User: How does a binder cover a site where tryptophan and methionine lie among charged and polar side chains? My target is the archaeal UPF0147 protein LFW35_00483, and my binder is a 71-residue helical miniprotein.

Target sequence: MDKKMQDIIEMLEIVTGDTSVPKNIRKALTEARDKLKSNDDLPVKVSSAVYSLDSVSEDINMPMHARTQIWTILSALEGIKTE

Starting binder: SRILRPIRRRLVAKMGSLQAVFDVEEELARRGDREAARAARELERQLETVDRQIIRVRRAMIRVRREEEAQ

Expert: It has to fit the nonpolar surface while compensating any polar groups it takes out of water. All structures and binding outcomes here are predictions, with no measurements behind them.

User: Binder M15, in helix 1, rests against target M64, T68 and W71. If M15R is made, does binding suffer?

Expert: Yes, predicted binding suffers badly, and no reliable pose emerges. Arginine probably brings charge into a patch suited to methionine's nonpolar chain. The start remains the current lead.

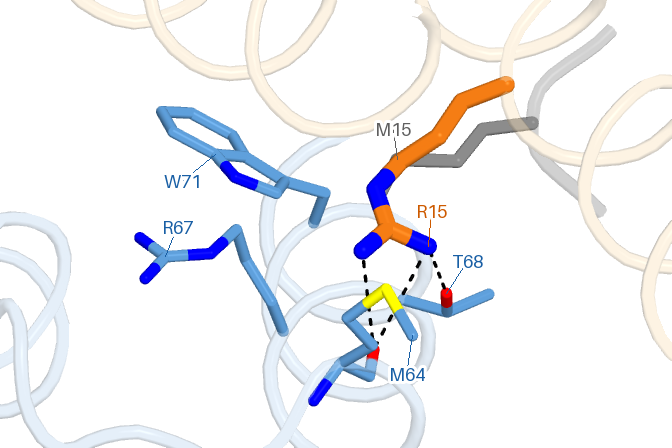
M15R is shown with the old side chain gray, the new one orange, and target M64, R67, T68 and W71 blue. In every panel, a dashed line is a polar contact in that particular model; the discussion ignores those that don't recur across predictions.

User: Binder Q19, further along, touches target H65 and hydrogen-bonds to T68. Does Q19H bind better or worse?

Expert: Worse, by prediction. Histidine keeps the same contacts, so they don't explain the drop.

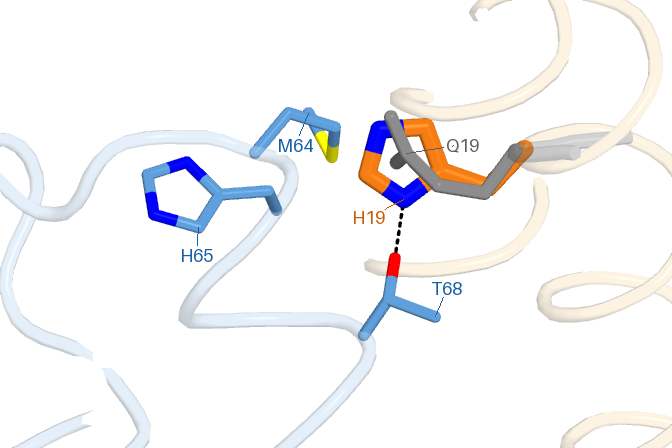
Q19H appears beside target M64, H65 and T68.

User: Back at the methionine on target M64, T68 and W71, how does binding shift, if at all, with M15E?

Expert: Computed binding shifts sharply downward, with no dependable placement. Both charges fare badly here, suggesting that burying either is costly.

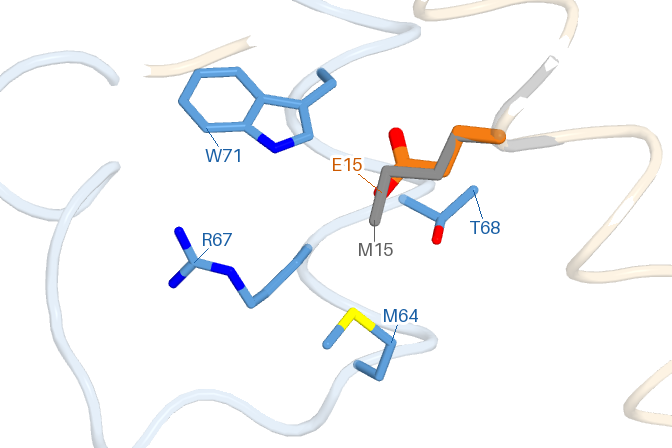
M15E is overlaid on the earlier pose near target M64, R67, T68 and W71.

User: Binder R8, in helix 1, forms a salt bridge with target E78. Does binding suffer if R8K is combined with M15G?

Expert: Yes, the predicted loss is large, and the pose is uncertain. Lysine keeps the charge while glycine removes a whole side chain, making M15G the likelier cause, though this round cannot separate them.

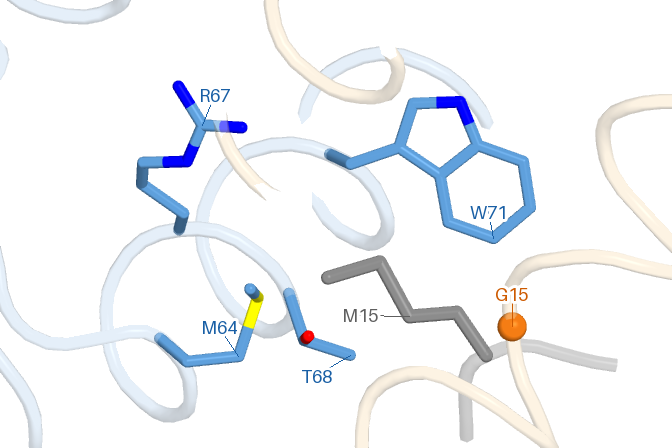
M15G is shown with target M64, R67, T68 and W71.

User: In binder helix 2, R58 salt-bridges target D54, hydrogen-bonds to S57 and touches W71, while binder R59 pairs with target E58. Is R58E plus R59L better or worse?

Expert: Far worse in the prediction, with no trustworthy pose. Removing two positive charges and adding a negative one probably suits this acidic patch poorly.

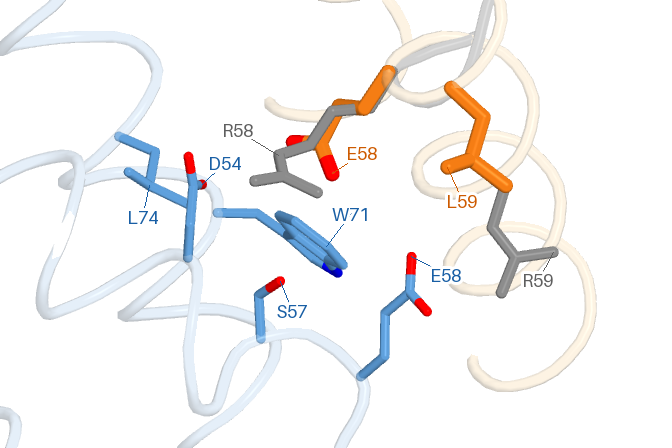
R58E and R59L are overlaid on the earlier pose near target D54, S57, E58 and W71.

User: Binder R9, in helix 1, has no steady target contact. How does binding respond to R9N?

Expert: Predicted binding rises, and this becomes the current lead. Asparagine hydrogen-bonds to target S75, while binder R5, R8 and V12 gain packing against target T82, S75 and T72, respectively. The short amide may let the helix settle closer.

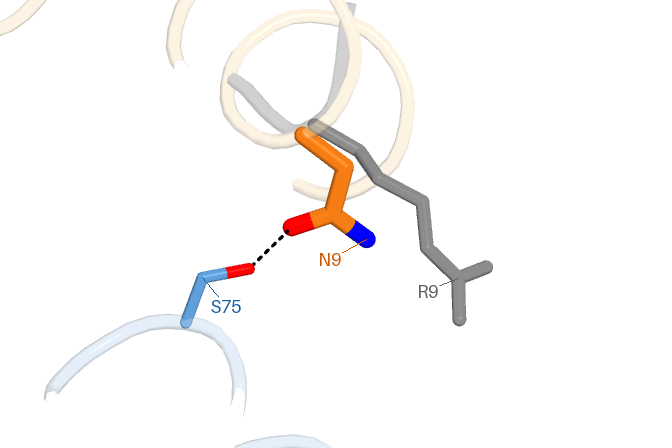
R9N appears beside target S75.

User: Binder V12, one turn along, now lies against target W71 and T72. Does V12L hurt binding?

Expert: Yes, severely, as modelled. Leucine retains only target W71. Binder D51 gains contact with target M64, but the N9 hydrogen bond and the packing of binder R5 and R8 disappear. The extra bulk may prop helix 1 away.

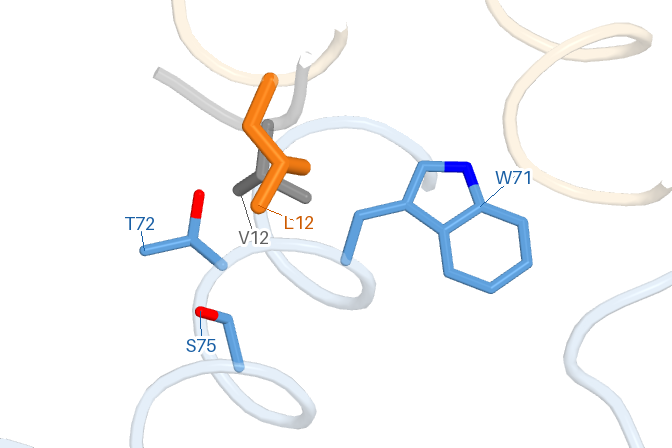
V12L is shown with target W71, T72 and S75.

User: Binder R59 salt-bridges target E58. Does R59H bind better or worse than the current lead?

Expert: It is predicted to bind far worse. A hydrogen bond replaces the salt bridge, and the shorter, mostly neutral histidine probably cannot match arginine's attraction to the carboxylate.

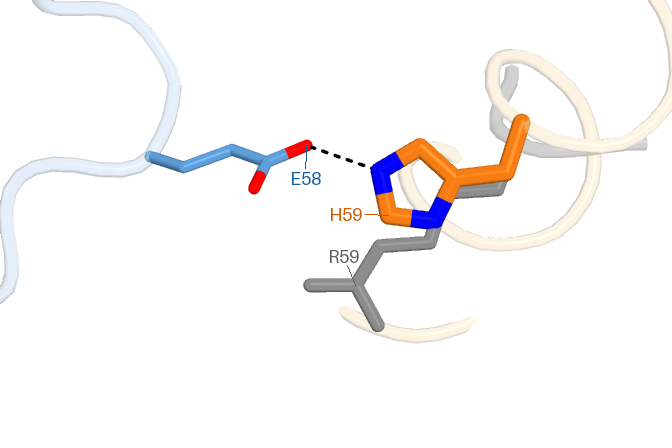
R59H appears beside target E58.

User: Binder M15 now nestles among target M64, R67, T68 and W71. Does M15W shift binding?

Expert: Computed binding falls steeply, leaving no credible pose. Tryptophan is hydrophobic but bulky and rigid, so shape seems to matter here too.

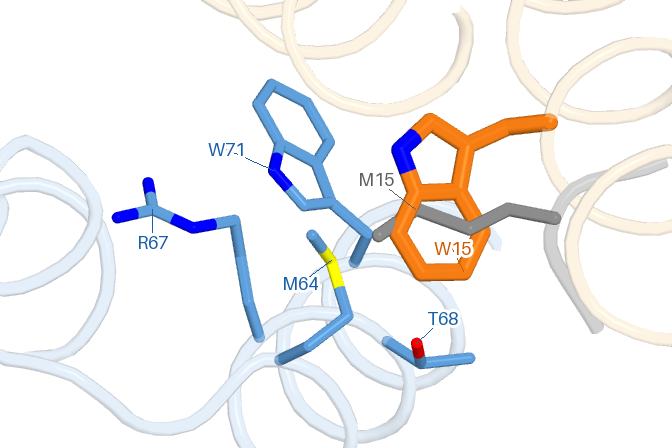
M15W is shown with target M64, R67, T68 and W71.

User: Binder G16, in helix 1, grazes target T68. Binder R58 now salt-bridges target D54 and E78 and touches W71. Does binding suffer with G16V plus R58H?

Expert: No, predicted binding improves, and both mutations join the current lead. Valine only brushes target T68 and T72. Histidine lies against target D54 and W71, hydrogen-bonding to S57 and the D54 backbone, so its fit may offset the lost salt bridges. Binder D51, R59 and I62 gain packing, while R5, R8 and V12 lose some. Neither mutation can take sole credit.

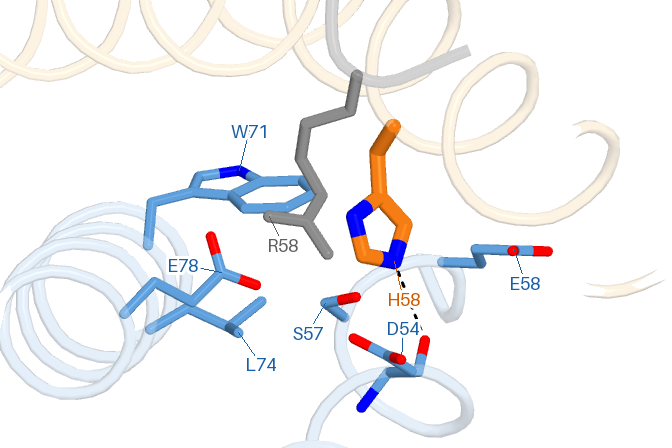
R58H appears among target D54, S57, E58, W71, L74 and E78.

User: Binder V21, in helix 1, makes no lasting target contact. Is V21A better or worse?

Expert: Neither; the prediction is about the same. Alanine also lacks steady contact, which likely explains the tolerance. The current lead keeps valine.

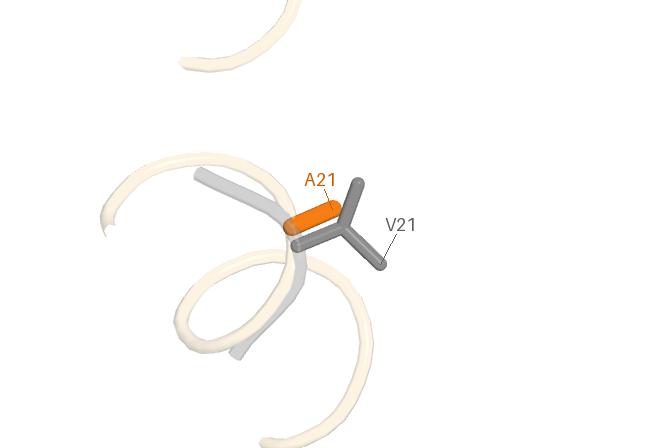
V21A is shown with no target residue close enough to draw.

User: Binder M15 and H58 both touch target W71, within their respective patches. How does binding move with M15E plus H58W?

Expert: Far downward, by prediction, with no reliable arrangement. M15E alone has a similar effect on the starting design, so this says little about H58W.

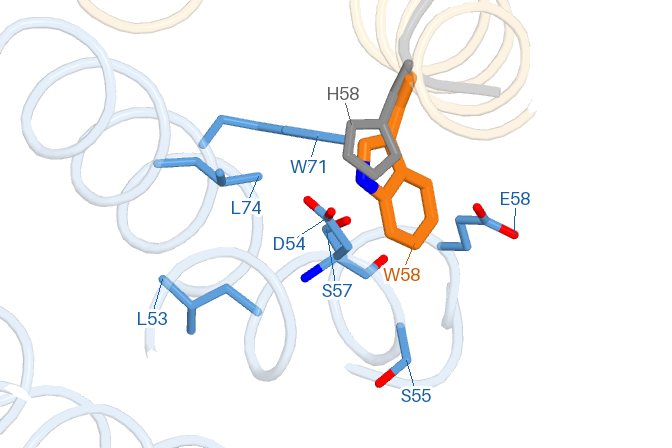
H58W is overlaid on the earlier pose near target D54, S57, E58 and W71.

User: Binder V12 still leans on target W71. Does V12F weaken binding?

Expert: Yes, modelled binding weakens greatly, and the pose is unresolved. Together with V12L, this suggests there is little room beyond valine.

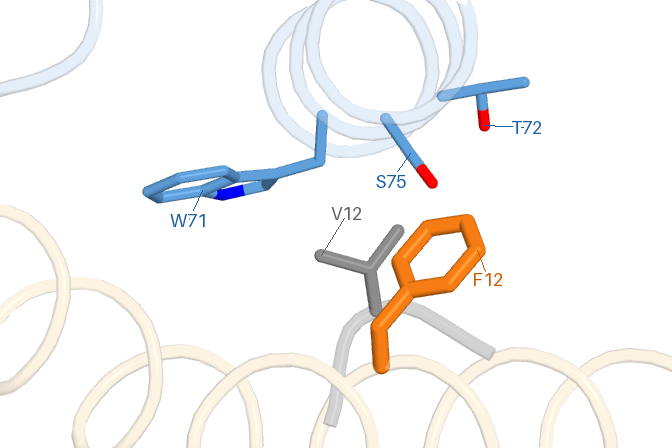
V12F is shown with target W71, T72 and S75.

User: Binder R8 pairs with target E78. Does R8F bind better or worse?

Expert: Better, by prediction, and it joins the current lead. Phenylalanine trades the salt bridge for packing against target W71, L74 and S75, while binder R5, V12 and I55 gain contacts. Covering nonpolar surface probably repays more than an exposed ion pair.

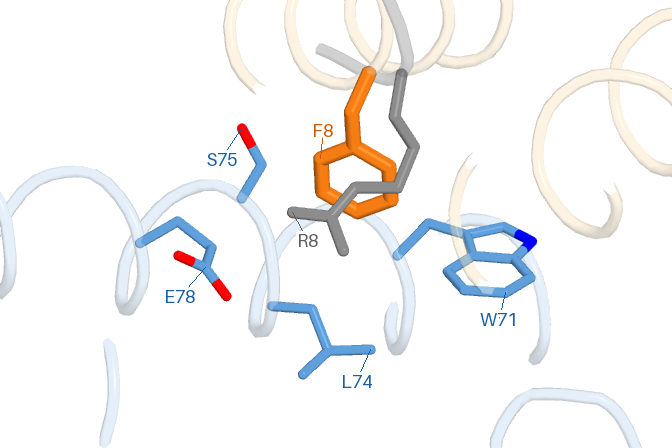
R8F appears among target W71, L74, S75 and E78.

User: With that ring against target W71, L74 and S75, what shift, if any, comes with F8E?

Expert: Predicted binding shifts downward, so phenylalanine stays. Glutamate finds no steady partner, probably because it suits this nonpolar surface poorly. Binder H58 also loses packing on target D54 and a hydrogen bond to target E58, and binder R65 no longer rests on target Y51.

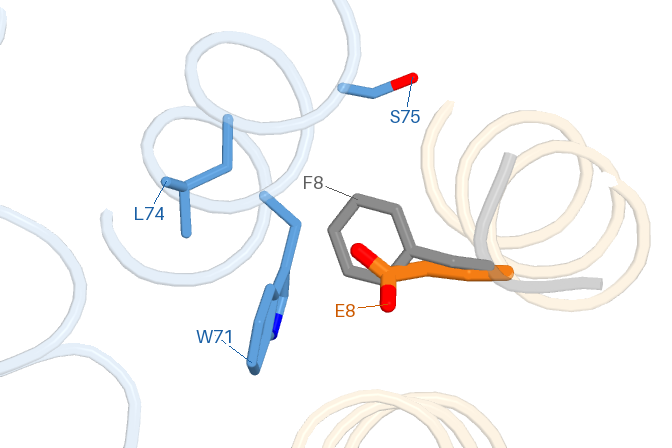
F8E is shown with target W71, L74 and S75.

User: Binder V16 skims target T68 and T72. Does binding suffer with V16A?

Expert: No, it is expected to hold steady, and the current lead is unchanged. Alanine skims the same residues, and binder V12 gains contact with target T72. Valine's branches seem dispensable, hinting that R58H matters more in the earlier pair without proving it.

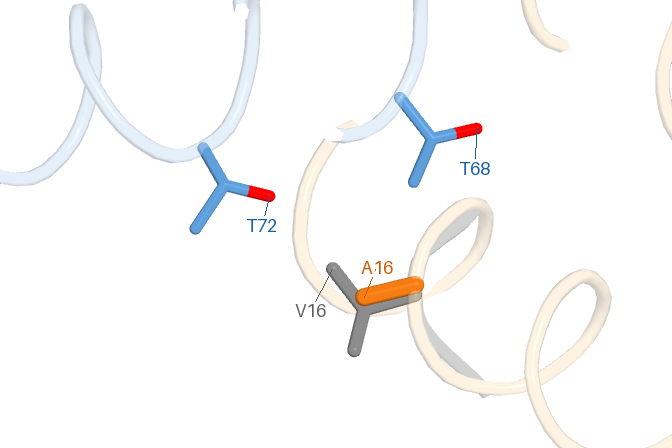
V16A appears beside target T68 and T72.

User: Binder I54, in helix 2, sits against target W71. Is I54V better or worse?

Expert: About the same, as computed, so isoleucine stays. Valine still reaches target W71, which may be enough, although binder M15 loses contact with target M64.

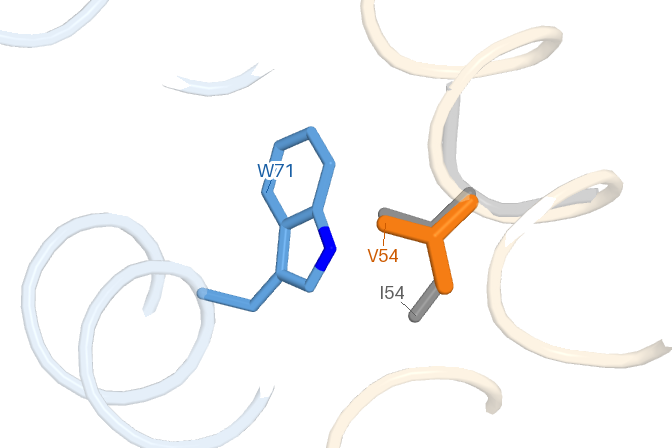
I54V is shown with target W71.

User: Which design comes out best, and what does this target want?

Expert: The design carrying R8F, R9N, G16V and R58H, which has a confidently modelled interface and is predicted to bind far better than the start.

Final binder: SRILRPIFNRLVAKMVSLQAVFDVEEELARRGDREAARAARELERQLETVDRQIIRVHRAMIRVRREEEAQ

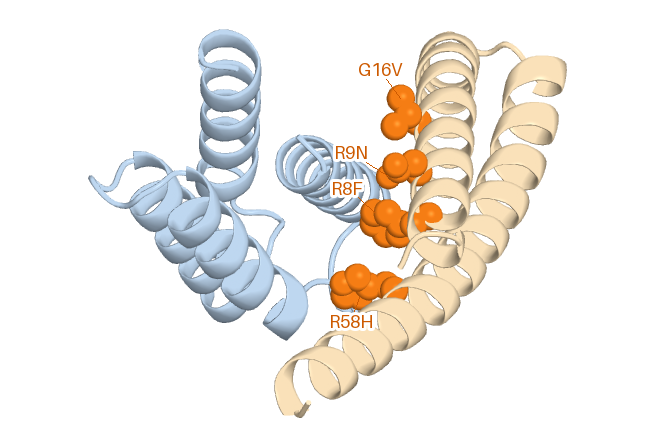
The final complex shows the target in pale blue and the binder in pale orange, with side chains that differ from the start as orange spheres.

The predictions favor surrounding target W71 with well-sized nonpolar binder residues: an aromatic ring at 8, compact valine at 12, flexible methionine at 15, and isoleucine or valine at 54. Around that core, they favor binder N9 and Q19 for hydrogen bonds to target S75 and T68, and positively charged binder R59 opposite target E58. Binder H58 fits beside target D54, though its support comes from a paired mutation. Binder positions 16 and 21 tolerate alanine.

They disfavor charge or a bulky ring at binder position 15, larger side chains at 12, glutamate at 8, histidine at 19, and losing the positive charge at 59.